Scientist: The target is the IrrE N-terminal-like domain-containing protein from Mycobacterium.

Target sequence: MIDRDQLQVERRSTVAHELVHDERRVYPTEPALRIREETLVERTAARRLIELPDLVDALRACSSRHASDVADHLWVDRPMLEARMESLDPVEVAELEHHLEDQWLWIP

Starting binder: GPLSPAERRRRAINRRKIEWLFGQPLRRVRNGEPNVRRMLKAYAALYAKKTSDPELRRQLQRLEGRVDALPPLEAIARIRAIAERILA

A model of the two together, with the target as the first chain:
């Protein structure tokens, strides 16, 4: 069974990720530095694909807070959503709390 | 019992929020990522604004000023402990 919407979601996430790699052109030789660079690329791509207001809307719409439902709402794959959550700074957290109170919590 | 079901739920949600929020800087320290101290100063400022307790606010303000002088894991632990008291 082929899910066309799932393939488009994966393509969109992959393109954003690869574009950030192409822009940065950082290729560390040390394994730990490679992991750090990949994490930075993932977070950068995630912030581009998922603006904070859209994240708020998705969290509000998906009352169960299941990662797959939130990711589907945003048209990204789950790793990209996780990267967006990891990219949150304290100002963004305060905004989430303002709009969602204690309901913005990510449910594993 | 002494705690209502609603209060138990609120406390559980706050514990998970704290675990999630402070897991981020912990992972960044373990990965050797830059700018963890900048994030910690911002967390201290966030919770200083959030609390109505003037003593906790003073502690966070002092801690914000000392983050660069502390080991990152110690700064995380101290800011987290105060945030837990604020959200309790």
């Amino acid at each position: 069974m082929i899910d066309r919407d799932q393939l488009q979601v994966e393509r969109r996430s992959t393109v954003a990720h690869e574009l950030v790699h192409d822009e940065r052109r950082v290729y560390p030789t040390e394994p730990a530095l490679r992991i750090r660079e990949e994490t930075l690329v993932e977070r950068t791509a995630a912030r581009r694909l998922i603006e904070l207001p859209d994240l708020v809307d998705a969290l509000r719409a998906c009352s169960s807070r299941h990662a797959s439902d939130v990711a589907d709402h945003l048209w990204v794959d789950r790793p990209m959503l996780e990267a967006r959550m990891e990219s949150l700074d304290p100002v963004e957290v305060a905004e989430l709390e303002h709009h969602l109170e204690d309901q913005w919590l990510w449910i594993p | 019992g002494p705690l209502s079901p609603a209060e138990r739920r609120r406390r559980a949600i706050n514990r998970r929020k704290i675990e999630w929020l402070f897991g981020q800087p912990l992972r960044r320290v373990r990965n050797g990522e830059p700018n963890v101290r900048r994030m910690l100063k911002a967390y201290a400022a966030l919770y200083a604004k959030k609390t109505s307790d003037p003593e906790l606010r003073r502690q966070l303000q002092r801690l914000e000023g000392r983050v660069d002088a502390l080991p990152p894991l110690e700064a995380i632990a101290r800011i987290r402990a105060i945030a837990e008291r604020i959200l309790a």

Colleague: Every structure and outcome we discuss is a model's prediction, not an experimental measurement.

Scientist: The binder's Tyr43, in its second helix, rests against the target's Pro90. Does Y43F improve or worsen binding?

Colleague: It is predicted to worsen it, so the starting design remains our template. The mutant has no reliable placement on the target. Phenylalanine keeps the ring, so the missing hydroxyl may matter, though the contacts don't show why.

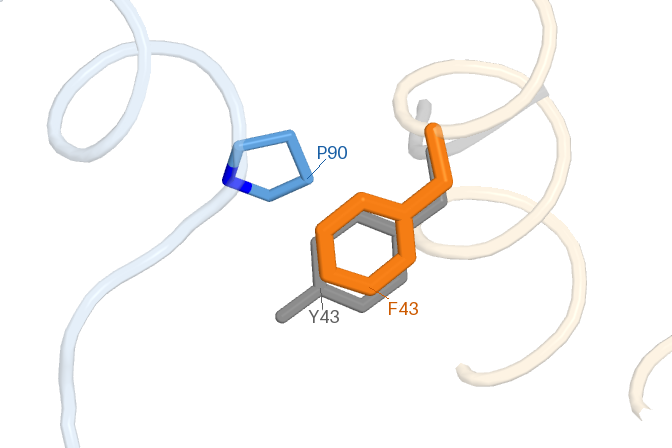
Y43F beside the target's Pro90, with the old side chain gray, the new one orange and target residues blue. Each close-up shows one of several predicted models, with close polar atoms joined by dashes; only those that persist from model to model count as bonds in the text.

Scientist: Arg27, in the binder's first helix, forms a salt bridge with the target's Glu86, while Leu46, in the second, grazes the target's Ala94. Is R27D with L46V worth pursuing?

Colleague: No, predicted binding is far worse, and the binder's position becomes uncertain. Aspartate would face Glu86 with a like charge, and valine is shorter and less suited to a helix than leucine. Either could be responsible.

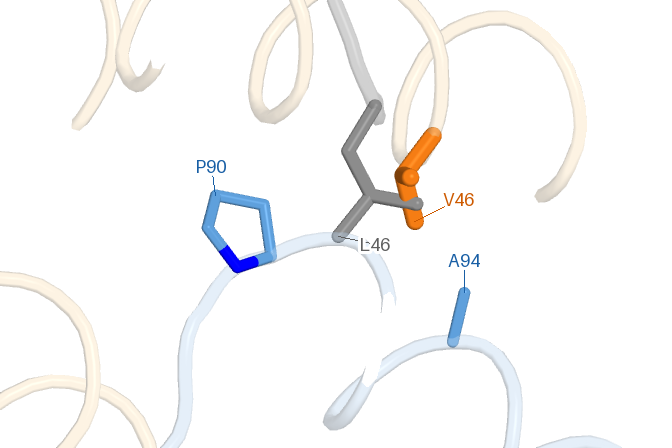
L46V with the target's Pro90 and Ala94.

Scientist: The binder's Arg28, in the first helix, hydrogen-bonds to the backbone of the target's Glu86 but lies near another positive charge, the target's Arg43. Would you estimate that R28Q improves, impairs or maintains binding?

Colleague: The prediction is that it impairs it. Glutamine only brushes Arg43, and the backbone hydrogen bond is gone. That bond is probably worth more than relief from the repulsion.

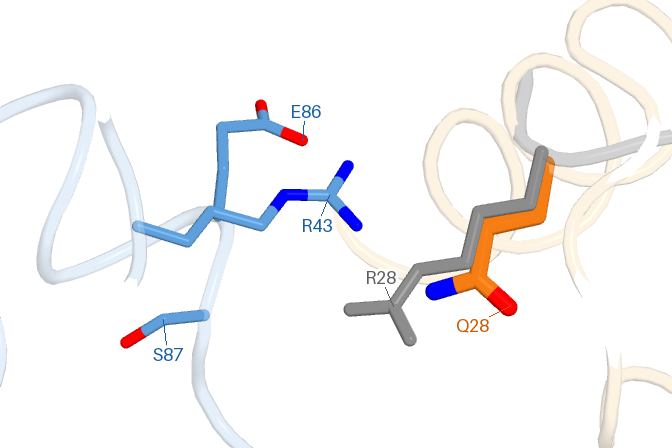
R28Q with the target's Arg43, Glu86 and Ser87.

Scientist: Would R27Y alone, replacing the arginine paired with the target's Glu86, strengthen the grip?

Colleague: No, the modelled grip weakens, and no dependable binding arrangement emerges. Tyrosine can donate a hydrogen bond but has no positive charge, which suggests that the salt bridge matters.

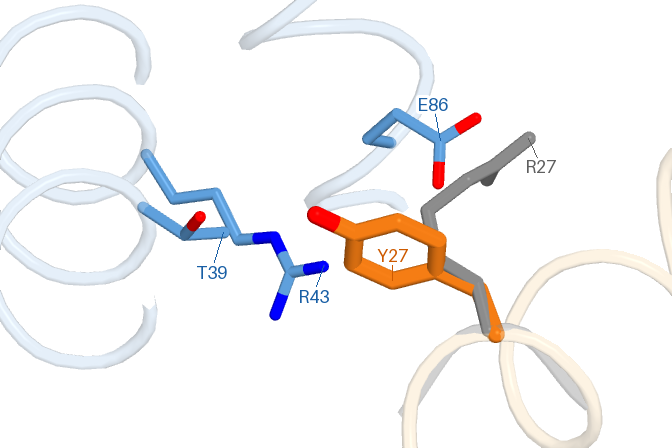
R27Y laid onto the template's pose, with the target's Thr39, Arg43 and Glu86.

Scientist: Glu33, in the loop between the binder's first two helices, leans on the target's Arg36 and forms a salt bridge with its Arg43. If we swap in E33W, does the binder hold on any differently?

Colleague: Yes, its predicted hold is far weaker, with no clear docking position. Tryptophan can stack against arginine, but that apparently cannot replace an acid's attraction to this positive patch.

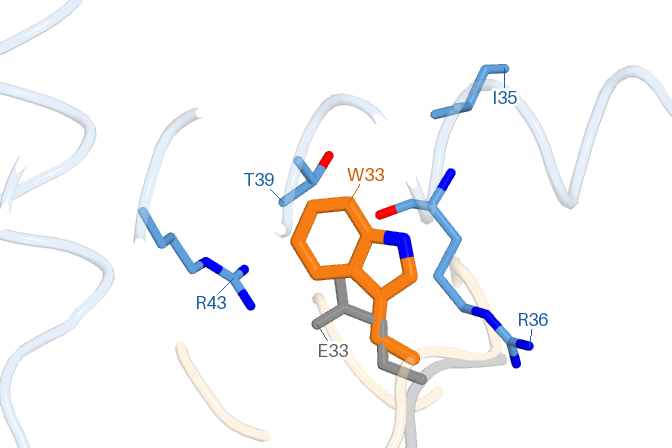
E33W laid onto the template's pose, with the target's Ile35, Arg36, Thr39 and Arg43.

Scientist: Back to the binder's Tyr43, against the target's Pro90. Can you tell me whether Y43I improves or worsens binding?

Colleague: It worsens predicted binding greatly and leaves the complex poorly defined. Aromatic faces pack well against proline, and branched isoleucine offers no such surface. Since phenylalanine also falls short, the whole tyrosine side chain seems useful.

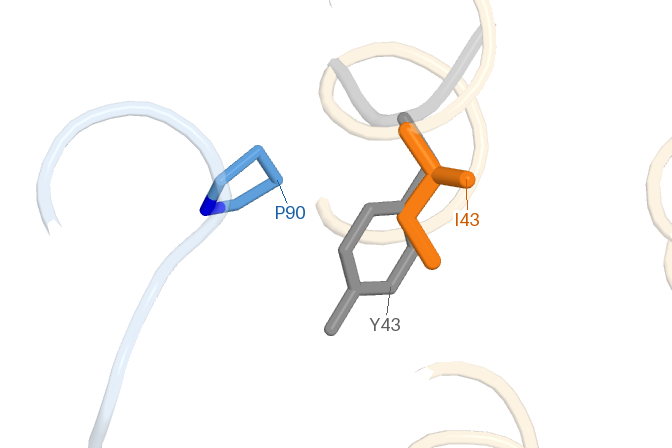
Y43I laid onto the template's pose, with the target's Pro90.

Scientist: Lys50, in the binder's second helix, makes a salt bridge with the target's Glu97. Is K50N worth pursuing together with R28Q, which replaces the arginine bonded to the target's Glu86 backbone?

Colleague: No, the pair is expected to bind far worse, and it can't be placed with confidence. The drop exceeds that of R28Q alone, so losing the lysine's charge probably adds to the cost, at least in this combination.

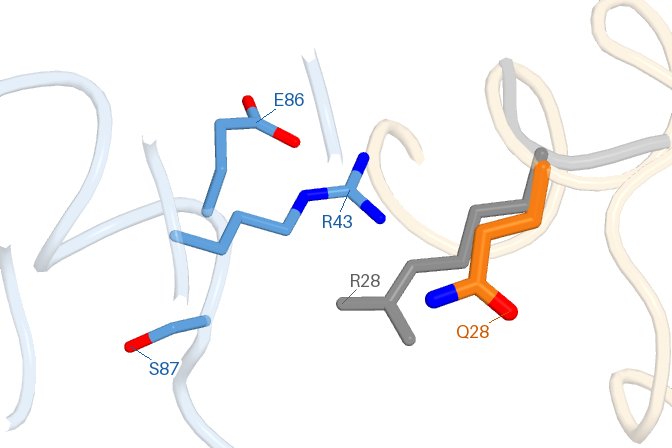
R28Q laid onto the template's pose, with the target's Arg43, Glu86 and Ser87.

Scientist: The binder's Pro34, in the loop, makes only glancing contact with the target's Arg36. What is your estimate for P34I combined with Y43F, at the tyrosine beside the target's Pro90?

Colleague: It likely impairs binding severely, more than Y43F alone is predicted to, and the mutant finds no convincing fit. Proline restricts the backbone, so replacing it may loosen the loop that presents the binder's Glu33.

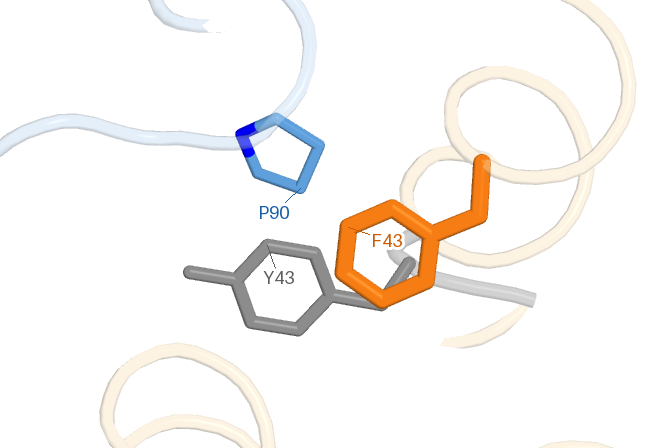
Y43F in the double mutant, with the target's Pro90.

Scientist: Would E33Q strengthen the grip? It replaces the loop glutamate that meets the target's Arg36 and Arg43.

Colleague: No, the computed grip is weaker, and the docking is uncertain. Glutamine has nearly the same size and shape, so this points to the negative charge as the useful feature.

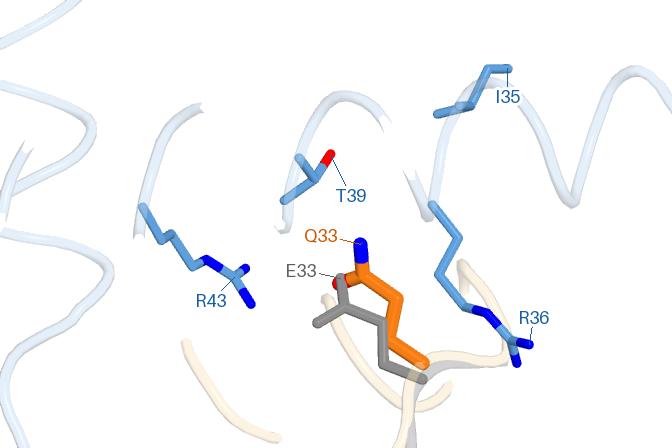
E33Q laid onto the template's pose, with the target's Ile35, Arg36, Thr39 and Arg43.

Scientist: Neither Asn14, in the binder's first helix, nor Asp53, in the loop after its second, has a lasting contact with the target. With N14R and D53N, does the binder hold on any differently?

Colleague: Yes, it is predicted to hold on better, and this mutant becomes the template. Arg14 lies against the target's Asp102, and the binder's Lys17 gains a salt bridge to that same aspartate. Asn53 still makes no regular contact. The added interactions may help, but we can't assign the gain to either mutation.

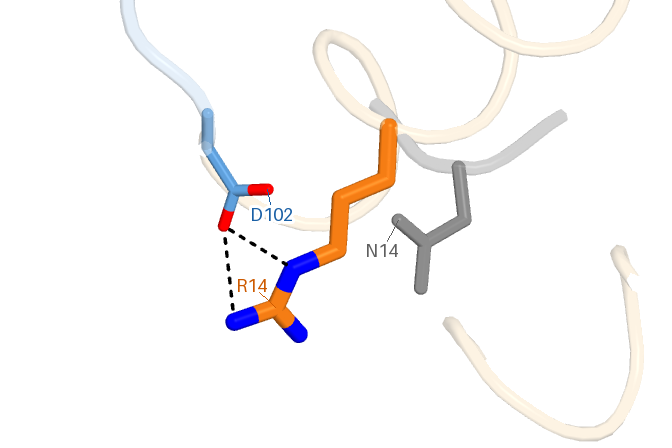
N14R with the target's Asp102.

Scientist: In this template, the binder's Tyr43 touches both Pro90 and Val93 of the target. Does Y43F improve or worsen binding here?

Colleague: It worsens it sharply in the prediction, with no trustworthy position for the binder. Tyrosine is thus preferred in both backgrounds, although its packing contacts leave the hydroxyl's role unexplained.

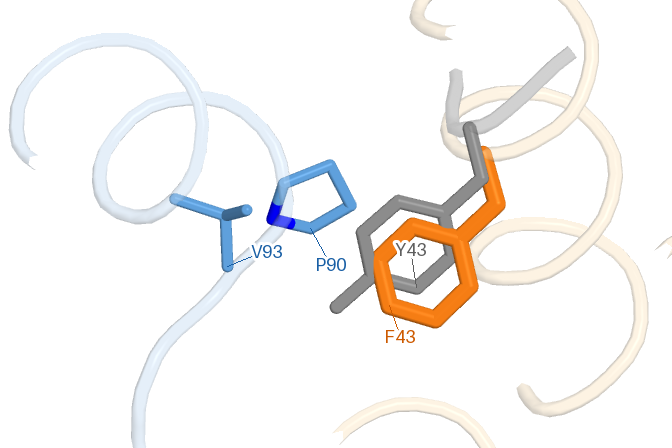
Y43F with the target's Pro90 and Val93.

Scientist: The binder's Leu46 now sits against the target's Ala94. Is L46G worth pursuing?

Colleague: No, modelled binding is far worse, and the complex has no settled arrangement. Glycine removes the packing side chain and tends to destabilize helices, so both the contact and the helix supporting it may suffer.

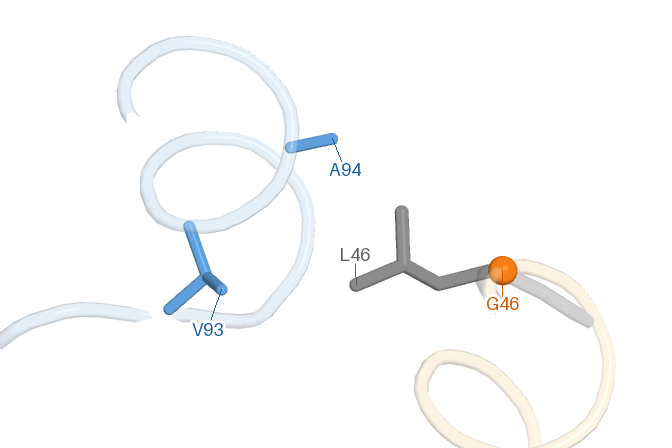
L46G laid onto the template's pose, with the target's Val93 and Ala94.

Scientist: The binder's Glu33 still pairs with the target's Arg43. Would you expect E33R to improve, impair or maintain binding?

Colleague: I'd expect it to impair binding badly. The prediction offers no credible placement. Reversing the charge presumably turns attraction to Arg43 into repulsion, consistent with this site wanting an acid.

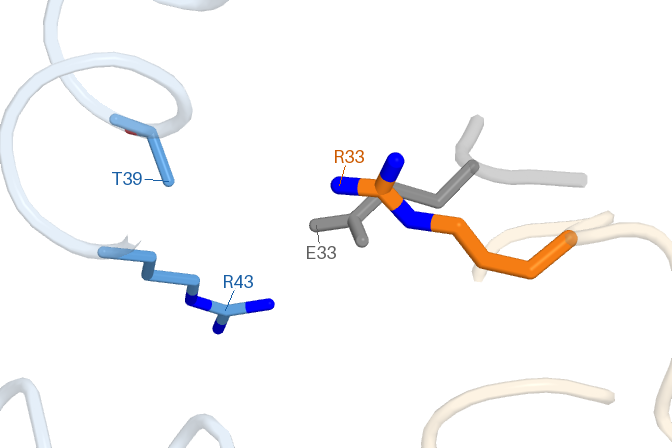
E33R with the target's Thr39 and Arg43.

Scientist: The binder's Arg14 lies against the target's Asp102. Would R14E strengthen the grip?

Colleague: Yes, predicted binding strengthens, and the template now carries Glu14 and Asn53. Glu14 puts a like charge near Asp102, so the local contact doesn't explain the gain. Farther along the helix, the binder's Gln24 trades packing against the target's Glu86 for hydrogen bonds to the backbones of Glu86 and Leu88. The helix may sit a little differently, and position 14 evidently needn't be positive.

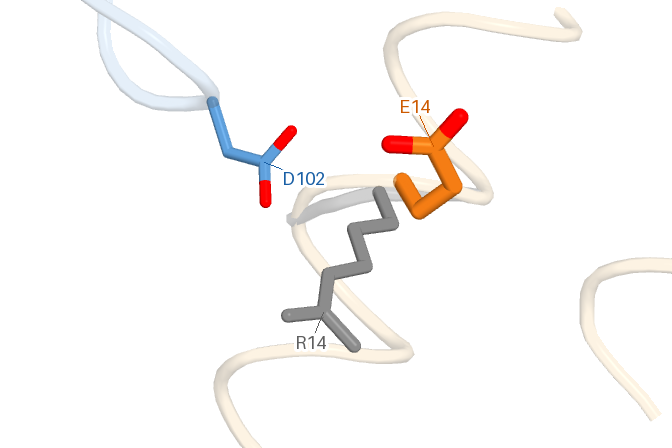
R14E with the target's Asp102.

Scientist: Trp20, in the binder's first helix, nestles among the target's Met85, Leu88, Trp104 and Leu105. If we swap in W20F, does the hold change?

Colleague: Yes, the computed hold is better, so Phe20 joins the template. It keeps all four contacts and adds the target's Glu86, while the binder's Leu21 now reaches Trp104. The smaller ring probably lets the helix settle more snugly into this hydrophobic patch.

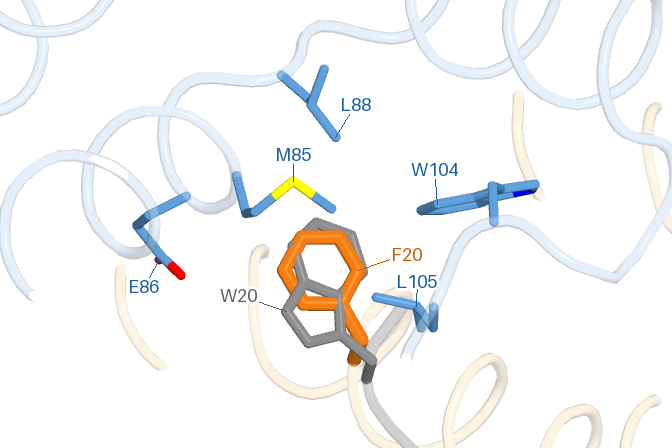
W20F with the target's Met85, Glu86, Leu88, Trp104 and Leu105.

Scientist: Does E33V, at the loop glutamate bridging to the target's Arg43, improve or worsen binding?

Colleague: It is predicted to worsen it a great deal. The salt bridge disappears, valine just skims the target's Arg36, and the binder's Asn31 loses its contact with Arg36. A short, nonpolar side chain seems unable to anchor the loop among these arginines.

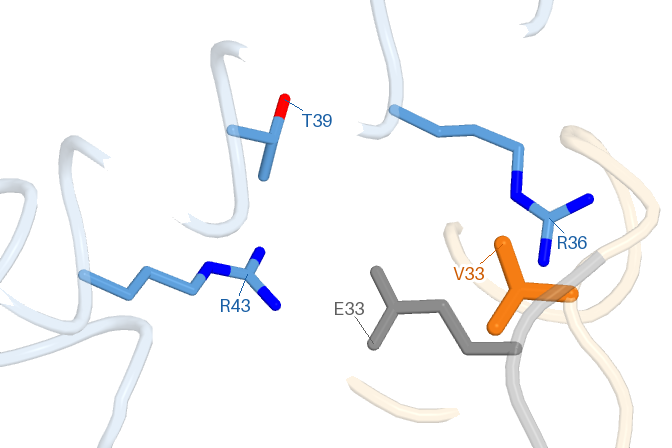
E33V with the target's Arg36, Thr39 and Arg43.

Scientist: Met39, in the binder's second helix, also touches the target's Pro90. Is M39W worth pursuing?

Colleague: No, its predicted binding is far worse. Tryptophan keeps the Pro90 contact and even reaches the target's Asp89, so lost contact isn't the explanation. Perhaps the bulky, rigid ring fits poorly where flexible methionine can adapt.

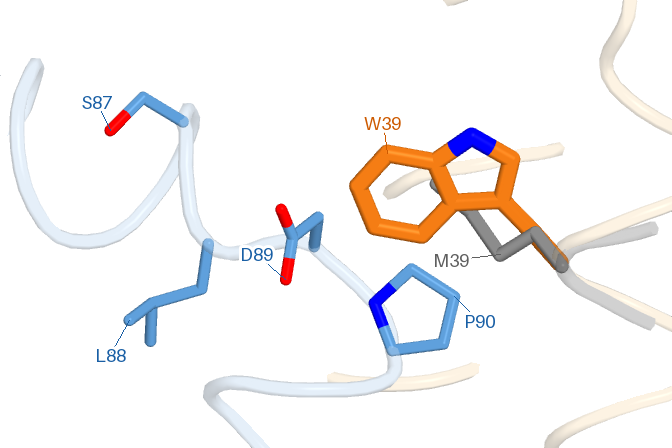
M39W with the target's Ser87, Leu88, Asp89 and Pro90.

Scientist: The binder's Lys17, in the first helix, forms a salt bridge with the target's Glu97 and lies along its Trp104 and Leu105. Would you estimate that K17Y improves, impairs or maintains binding?

Colleague: It likely impairs it heavily, and the predicted complex is no longer well defined. Lysine combines a hydrocarbon stem for packing with a charged tip for Glu97. Tyrosine might pack, but it cannot make the salt bridge.

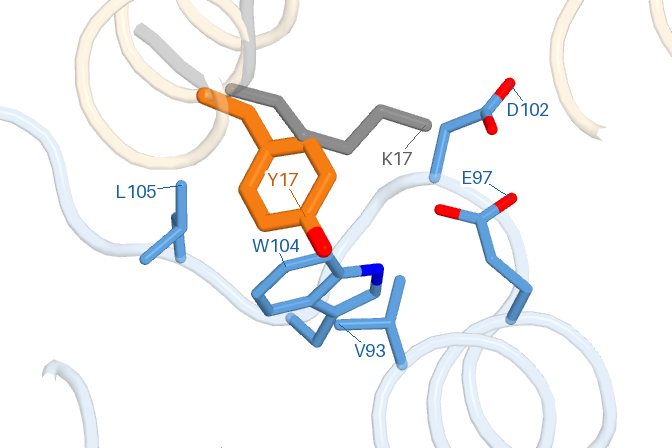
K17Y laid onto the template's pose, with the target's Val93, Glu97, Asp102, Trp104 and Leu105.

Scientist: Which design comes out best overall?

Colleague: The template carrying N14E, W20F and D53N relative to the start. It is predicted to bind far better than the starting design, with a confidently modelled interface.

Final binder: GPLSPAERRRRAIERRKIEFLFGQPLRRVRNGEPNVRRMLKAYAALYAKKTSNPELRRQLQRLEGRVDALPPLEAIARIRAIAERILA

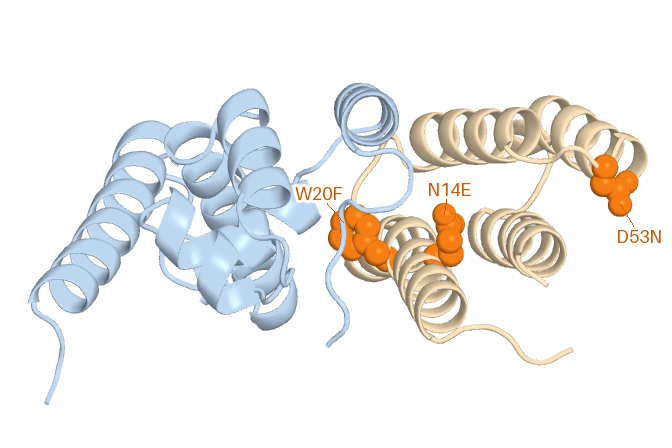
The whole final complex, with the target pale blue, the binder pale orange and the side chains that differ from the start as orange spheres.

Scientist: So what does this target want from a binder?

Colleague: The predictions favor a hydrophobic center surrounded by well-matched polar contacts. In the binder's first helix, phenylalanine suits position 20 better than tryptophan, filling the target's patch around Met85, Leu88, Trp104 and Leu105, with the binder's Leu21 alongside. In the second helix, Met39, Ala42 and Tyr43 cover the target's Pro90, and Leu46 supplies neighboring packing. Tyrosine is the preferred side chain at 43.

Around that center, they favor an acid at binder position 33 for the target's Arg43, arginine at 27 for its Glu86, and lysines at 17 and, less certainly, 50 for its Glu97. The binder's Gln24 and Arg28 provide hydrogen bonds to the target's backbone. Glutamate is favored over arginine at binder position 14, for reasons that remain unclear.

They argue against neutralizing or reversing the salt-bridging charges, putting tryptophan at binder position 39, or stripping position 46 to glycine. They also caution against removing a residue just because it lies near a like charge, as the binder's Glu14 and Arg28 both do in the best design.